# Fitting a minibinder to a Streptomyces protein

The starting design is a 63-residue minibinder. Its target is a Streptomyces mycothiol-dependent maleylpyruvate isomerase metal-binding domain-containing protein, possibly just one domain of it.

Target: MTNMWPELVTEATDFSTSVLDKCADQDWLRPAGELEWSCYQTISHLSQAVFGYAGLLIAQPVDRWIGLRISVDDGTPPELAVEGLHIGGTLLASTIRTTGPEVRAFHPWGTADAAGFGAMGVVEVLLHSRDIAQTFGVEQPLPDELCRPTVERLFPDAPSGFRPAETLLWCTGRAALPGLGRQTDWRWYADVR

Starting binder: MLRFNIEFFGMSPPQARELLERMLEKAKAGGGDVKPEEFVEKALEKVDEFENEEEKFFKVNLR

The binder's first strand pairs with the target backbone at G67, R69 and S71. Its first helix lies against target I58, L91, T95 and T98, and its second meets target F51, H86, I87, T90 and L91. All structures and outcomes here are computational predictions, not measurements.

Each mutant is made from the best design so far, called the parent. Changes always refer to binder residues.

## Mutant 1

Problem: How does R3->K/R22->L/V34->L/F39->D compare with the starting design?

Solution: It ranks far lower. Binder K3 gains a salt bridge with target E83, and L34 keeps valine's contacts, but L22 cannot repeat arginine's hydrogen bond to the target I58 backbone. In the second helix, F39 rests on target F51 and I87, whereas D39 only grazes I87. Putting a charge by this hydrophobic patch is a plausible cost, though no change is tested alone.

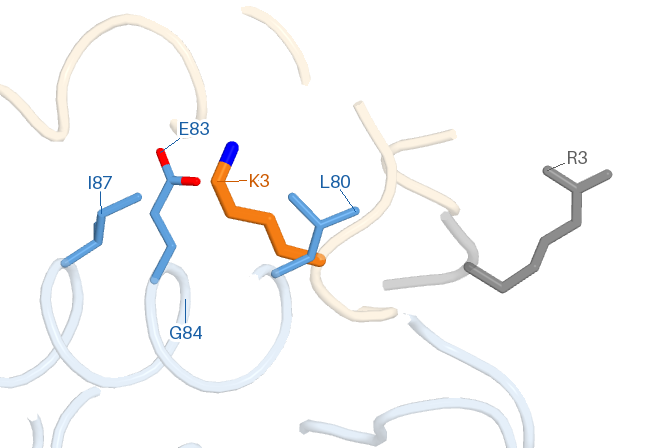
R3->K near target E83 and I87, with the old binder laid onto the new pose, the old side chain gray, the new one orange and target residues blue. Throughout, dashed lines are the polar contacts of just the one model drawn; the text follows the consensus of the predictions, so the two can differ.

## Mutant 2

Problem: What follows from L2->F/K26->R/P36->A?

Solution: This mutant outperforms the parent in silico and replaces it. In the first helix, R26 keeps lysine's contacts with target I58 and T95 and hydrogen-bonds to T98, T99 and the T95 backbone. Arginine's broad, donor-rich tip may suit this cluster of oxygens. Binder position 2 moves from target L80 to G75 and T76, while A36 gives up proline's close fit against T90 and L91. The credit belongs to the set.

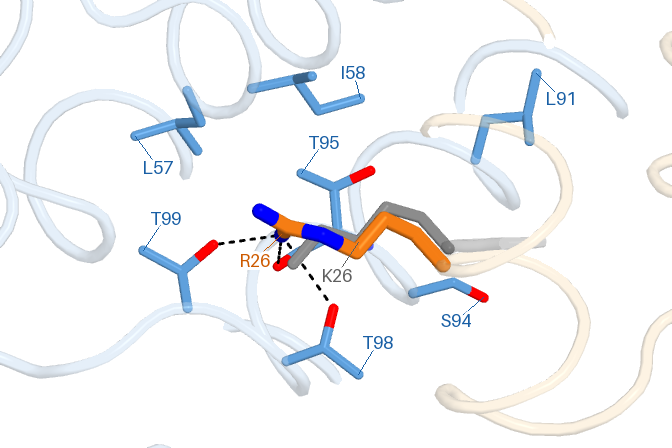
K26->R beside target I58, T95, T98 and T99.

## Mutant 3

Problem: What does the reversal F2->L do by itself?

Solution: The ranking holds about level, so F2 stays. Phenylalanine touches target G75 and T76, and leucine touches T76 and P77. Either seems adequate against this loop, suggesting that the previous gain comes mainly from the other changes.

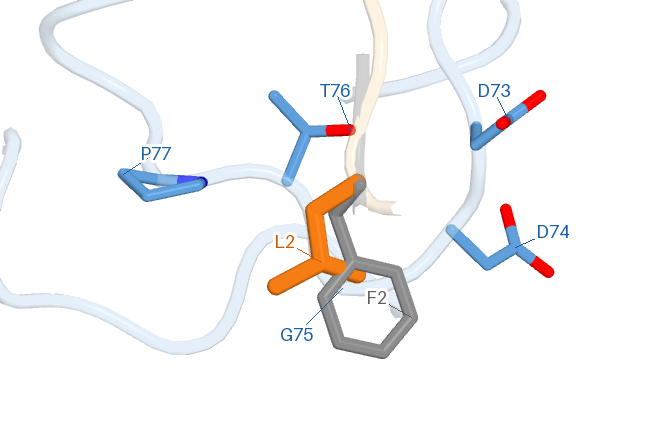
F2->L near target G75, T76 and P77.

## Mutant 4

Problem: Where does F2->T/R3->D/F4->L/A36->P rank?

Solution: It roughly ties, and the parent stands. Binder T2 hydrogen-bonds to the target backbone at L80 and G84, but D3 loses the backbone bonds to target D73 and T76. On the strand, L4 retains target F51, I70 and G84 while releasing S47 and V72. Binder P36 again meets target T90 and L91. Gains and losses may cancel.

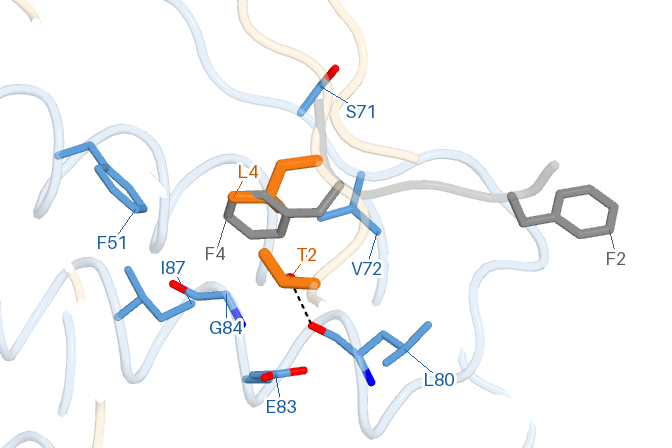
F4->L and F2->T among target F51, V72, L80, G84 and I87.

## Mutant 5

Problem: What is the effect of K35->R in the second helix?

Solution: There is little predicted difference, and K35 remains. Both side chains lie against target I87, and arginine adds a hydrogen bond to H86. An extra bond need not pay, perhaps because water serves these polar groups about as well.

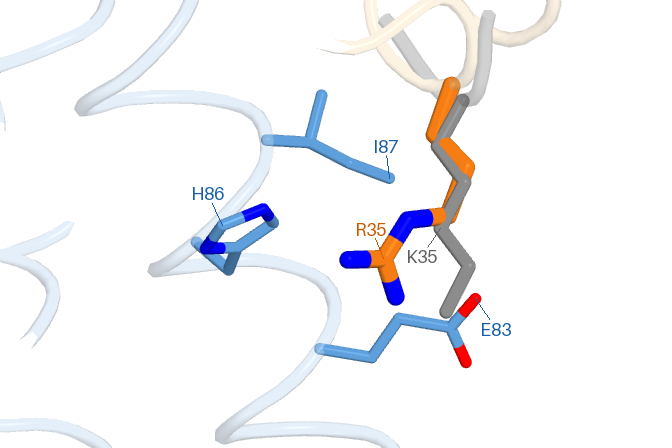
K35->R beside target H86 and I87.

## Mutant 6

Problem: How does M1->G/F9->I/K35->S/L62->V fare?

Solution: It ranks higher and becomes the parent. Like phenylalanine, binder I9 pairs with the target G67 backbone and leans on G67 and R69. Binder S35 has only a light touch on the target, and G1 and V62 make no lasting contact. Elsewhere, binder D33 gains a hydrogen bond to target H86 and A36 settles against T90, but mutant 5 gains both without benefit. Isoleucine and valine favor strands, which might help, but the contacts leave the result unexplained.

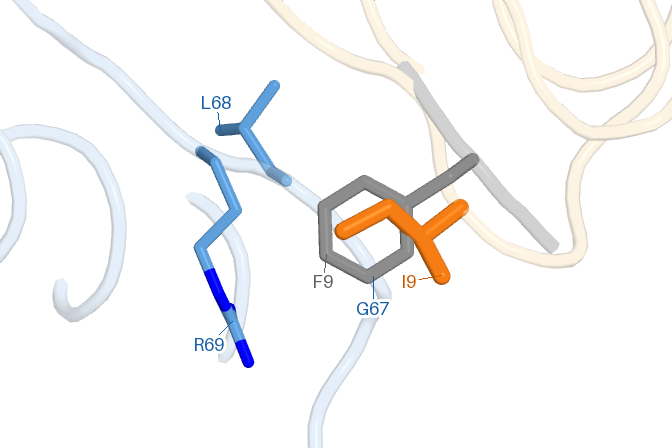
F9->I alongside target G67, L68 and R69.

## Mutant 7

Problem: What happens with D33->H/F39->E/R63->K?

Solution: The result is a predicted loss. Binder H33 lacks aspartate's bond to target H86, and K63 leaves target L80. Binder E39 reaches target I87 but loses F51. As in mutant 1, an acid replaces the ring on a nonpolar patch, a likely but unproven contributor.

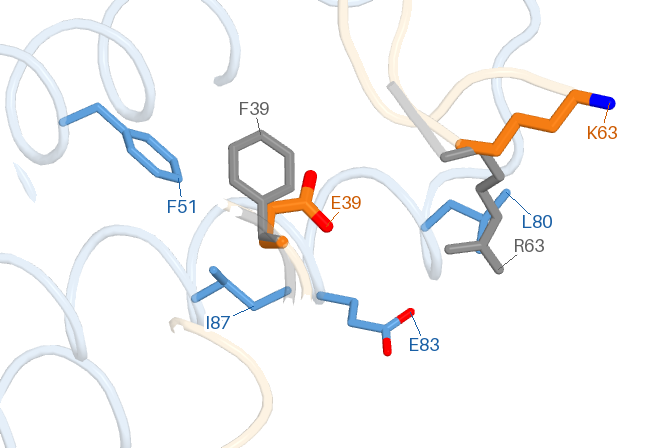
F39->E and R63->K near target F51, L80 and I87.

## Mutant 8

Problem: How does F8->M/D33->E/R63->L compare?

Solution: It comes out about even and is not kept. Binder M8 loses the ring's contact with target L68, and E33 loses the bond to H86. Binder L63 spans target L80 and I87, and R3 recovers backbone bonds to D73 and T76, which may compensate. The H86 bond thus appears dispensable here.

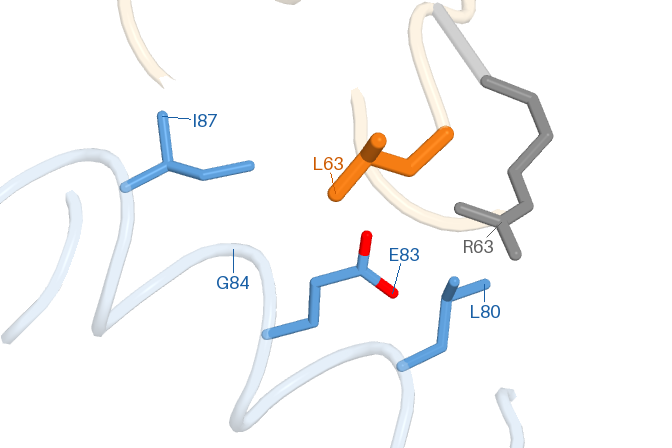
R63->L beside target L80 and I87.

## Mutant 9

Problem: What comes of N5->H/R26->Q/D33->S?

Solution: The mutant ranks far worse. Binder H5 keeps the strand pairing and a bond to target D73, but loses the side-chain bond to S71. The shorter Q26 still bonds to target T98, yet no longer to T99 or the T95 backbone. Binder S33 drops the bond to target H86. Since mutant 8 tolerates that last loss, positions 5 and 26 are the likelier causes.

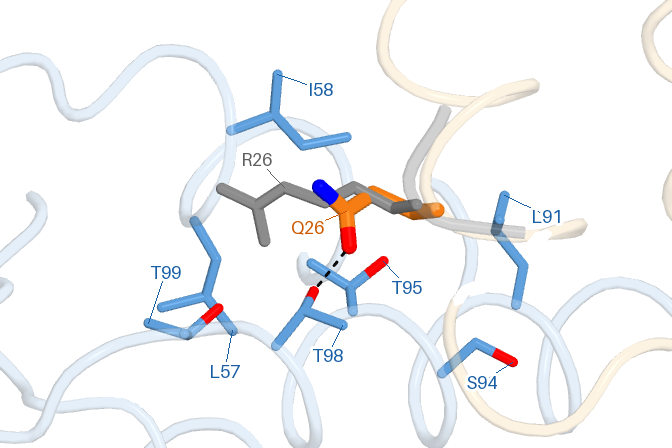
R26->Q near target I58, T95, T98 and T99.

## Mutant 10

Problem: Where does I6->T/E7->V/F39->R land?

Solution: It underperforms badly in silico, with no reliable pose from which to read new contacts. In the parent, I6 rests on target I70, E7 pairs with the R69 backbone, and F39 covers F51 and I87. Threonine and arginine bring polar groups to hydrophobic sites, which could undermine the docking, and valine removes an acid near target R69. Their shares cannot be separated.

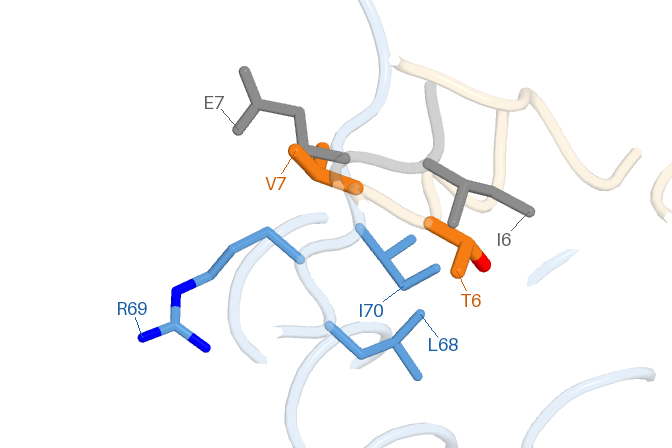
E7->V and I6->T near target L68, R69 and I70, with the mutant laid onto the parent's pose.

## Mutant 11

Problem: What does I6->W/A29->L/G31->N/D33->N do to the ranking?

Solution: It ranks lower. Binder W6 extends beyond target I70 to F51 and L68, while L29, like alanine, only brushes T98. Binder N31 loses glycine's faint contact with target S94, and N33 trades the H86 bond for contact with T90. Binder A36 also lifts away from target T90 and L91. Tryptophan may crowd the interface, or the loop may prefer glycine's flexibility.

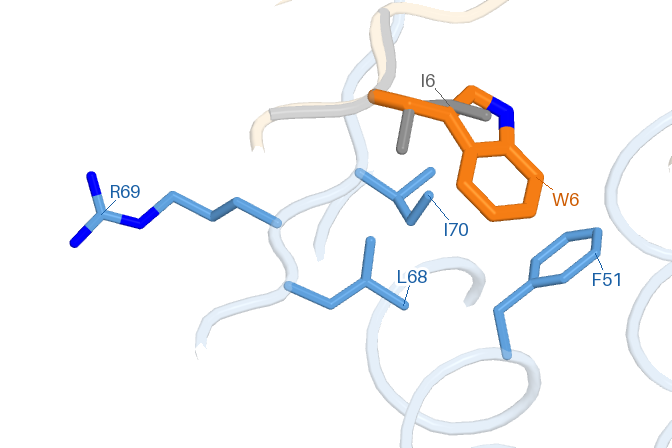
I6->W among target F51, L68 and I70.

## Mutant 12

Problem: What is the result of G32->R in the loop between the helices?

Solution: The ranking is essentially unchanged, so G32 stays. Glycine skims target T90 and S94, whereas arginine touches T10, forms a salt bridge with D14 and hydrogen-bonds to H86 and T90. The cost of immobilizing a long side chain and stripping away its water may offset these additions.

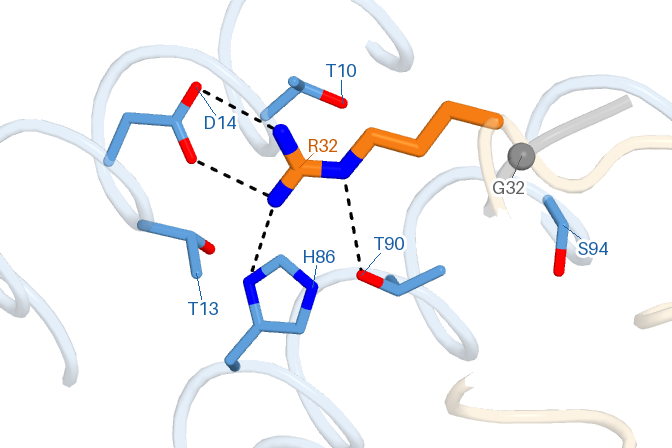
G32->R near target T10, D14, H86 and T90.

## Mutant 13

Problem: How does F4->L fare alone?

Solution: It brings a predicted gain and becomes the parent. In the outgoing parent, F4 contacts target V72 and G84. Leucine keeps G84 and exchanges V72 for F51 and I70, so its smaller, branched shape may seat better among these hydrophobic residues. The same change is part of mutant 4's tie, where its companions or the different parent could mask a benefit.

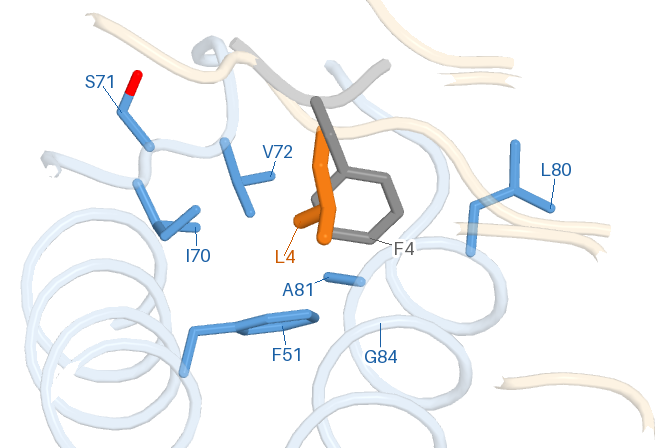
F4->L among target F51, I70, V72 and G84.

## Mutant 14

Problem: What follows from G1->Q/I6->R/R26->Y?

Solution: The predicted loss is large, and the pose shifts. Binder Q1 gains backbone bonds to target D73 and T76, while R3 now pairs with S71, suggesting that the strand slips. Binder R6 abandons target I70, a poor partner for a charge. Binder Y26 still lies on target I58, T95 and T98 but makes none of arginine's hydrogen bonds. Either loss could matter.

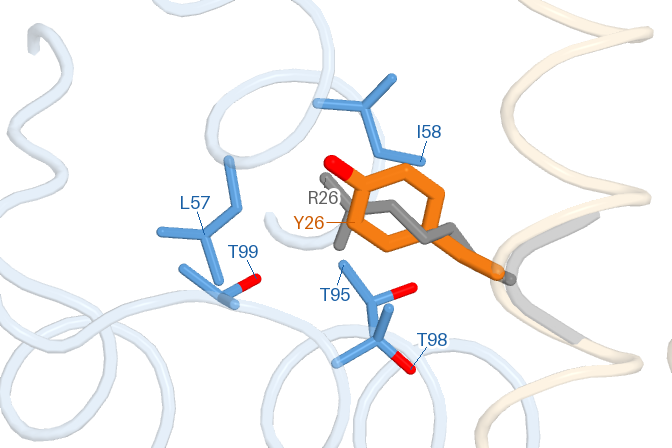
R26->Y beside target I58, T95, T98 and T99.

## Mutant 15

Problem: How does R3->L/L19->Y/R22->D/A29->R perform?

Solution: It ranks worse, and the parent stands. Binder position 3 moves from target T76 and L80 to L80, E83 and G84. Binder Y19 turns a light touch into packing on target G55, I58, I66 and L68, and R29 settles onto T98. However, D22 cannot donate arginine's bond to the target I58 backbone. Mutant 1 loses that bond too, hinting that it matters.

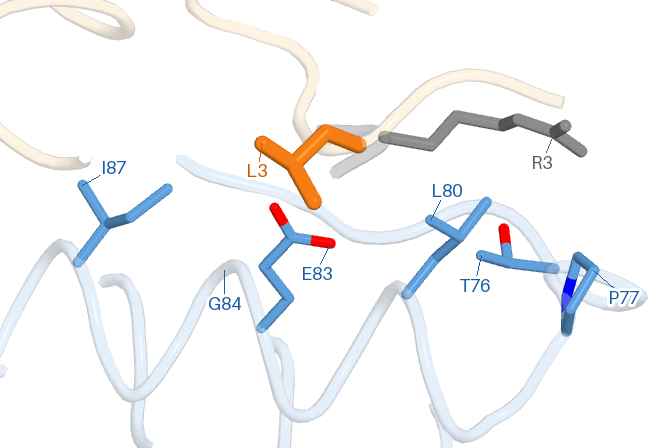
R3->L near target T76, L80, E83 and G84.

## What this target wants

The best design is mutant 13, which also carries the changes from mutants 2 and 6. It ranks far higher than the start, with a confidently predicted interface.

Final binder: GFRLNIEFIGMSPPQARELLERMLERAKAGGGDVSAEEFVEKALEKVDEFENEEEKFFKVNVR

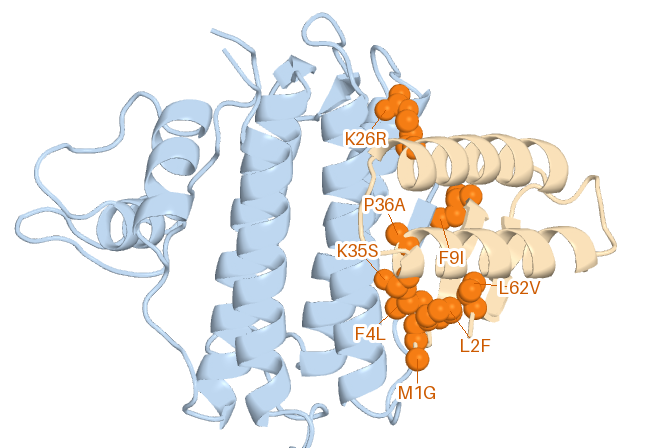
The final complex, with the target pale blue, the binder pale orange and side chains that differ from the start as orange spheres.

The predictions favor a binder strand whose positions 5, 7 and 9 pair with target S71, R69 and G67. Beside that pairing, they favor medium-sized hydrophobic side chains: leucine at 4 against target F51, I70 and G84, and isoleucine at 6 against I70. Only the leucine's benefit is shown in isolation.

In the helices, the preferred design has phenylalanine at 39 over target F51 and I87, and long hydrogen-bond donors at 22 and 26. Arginines there reach the target I58 backbone and the T95, T98 and T99 cluster, respectively.

The predictions argue against charge at binder position 39, polar or oversized residues at 6, and giving up either arginine, although this evidence comes from combined changes. Extra polar contacts from binder positions 32 and 35 bring no clear predicted benefit.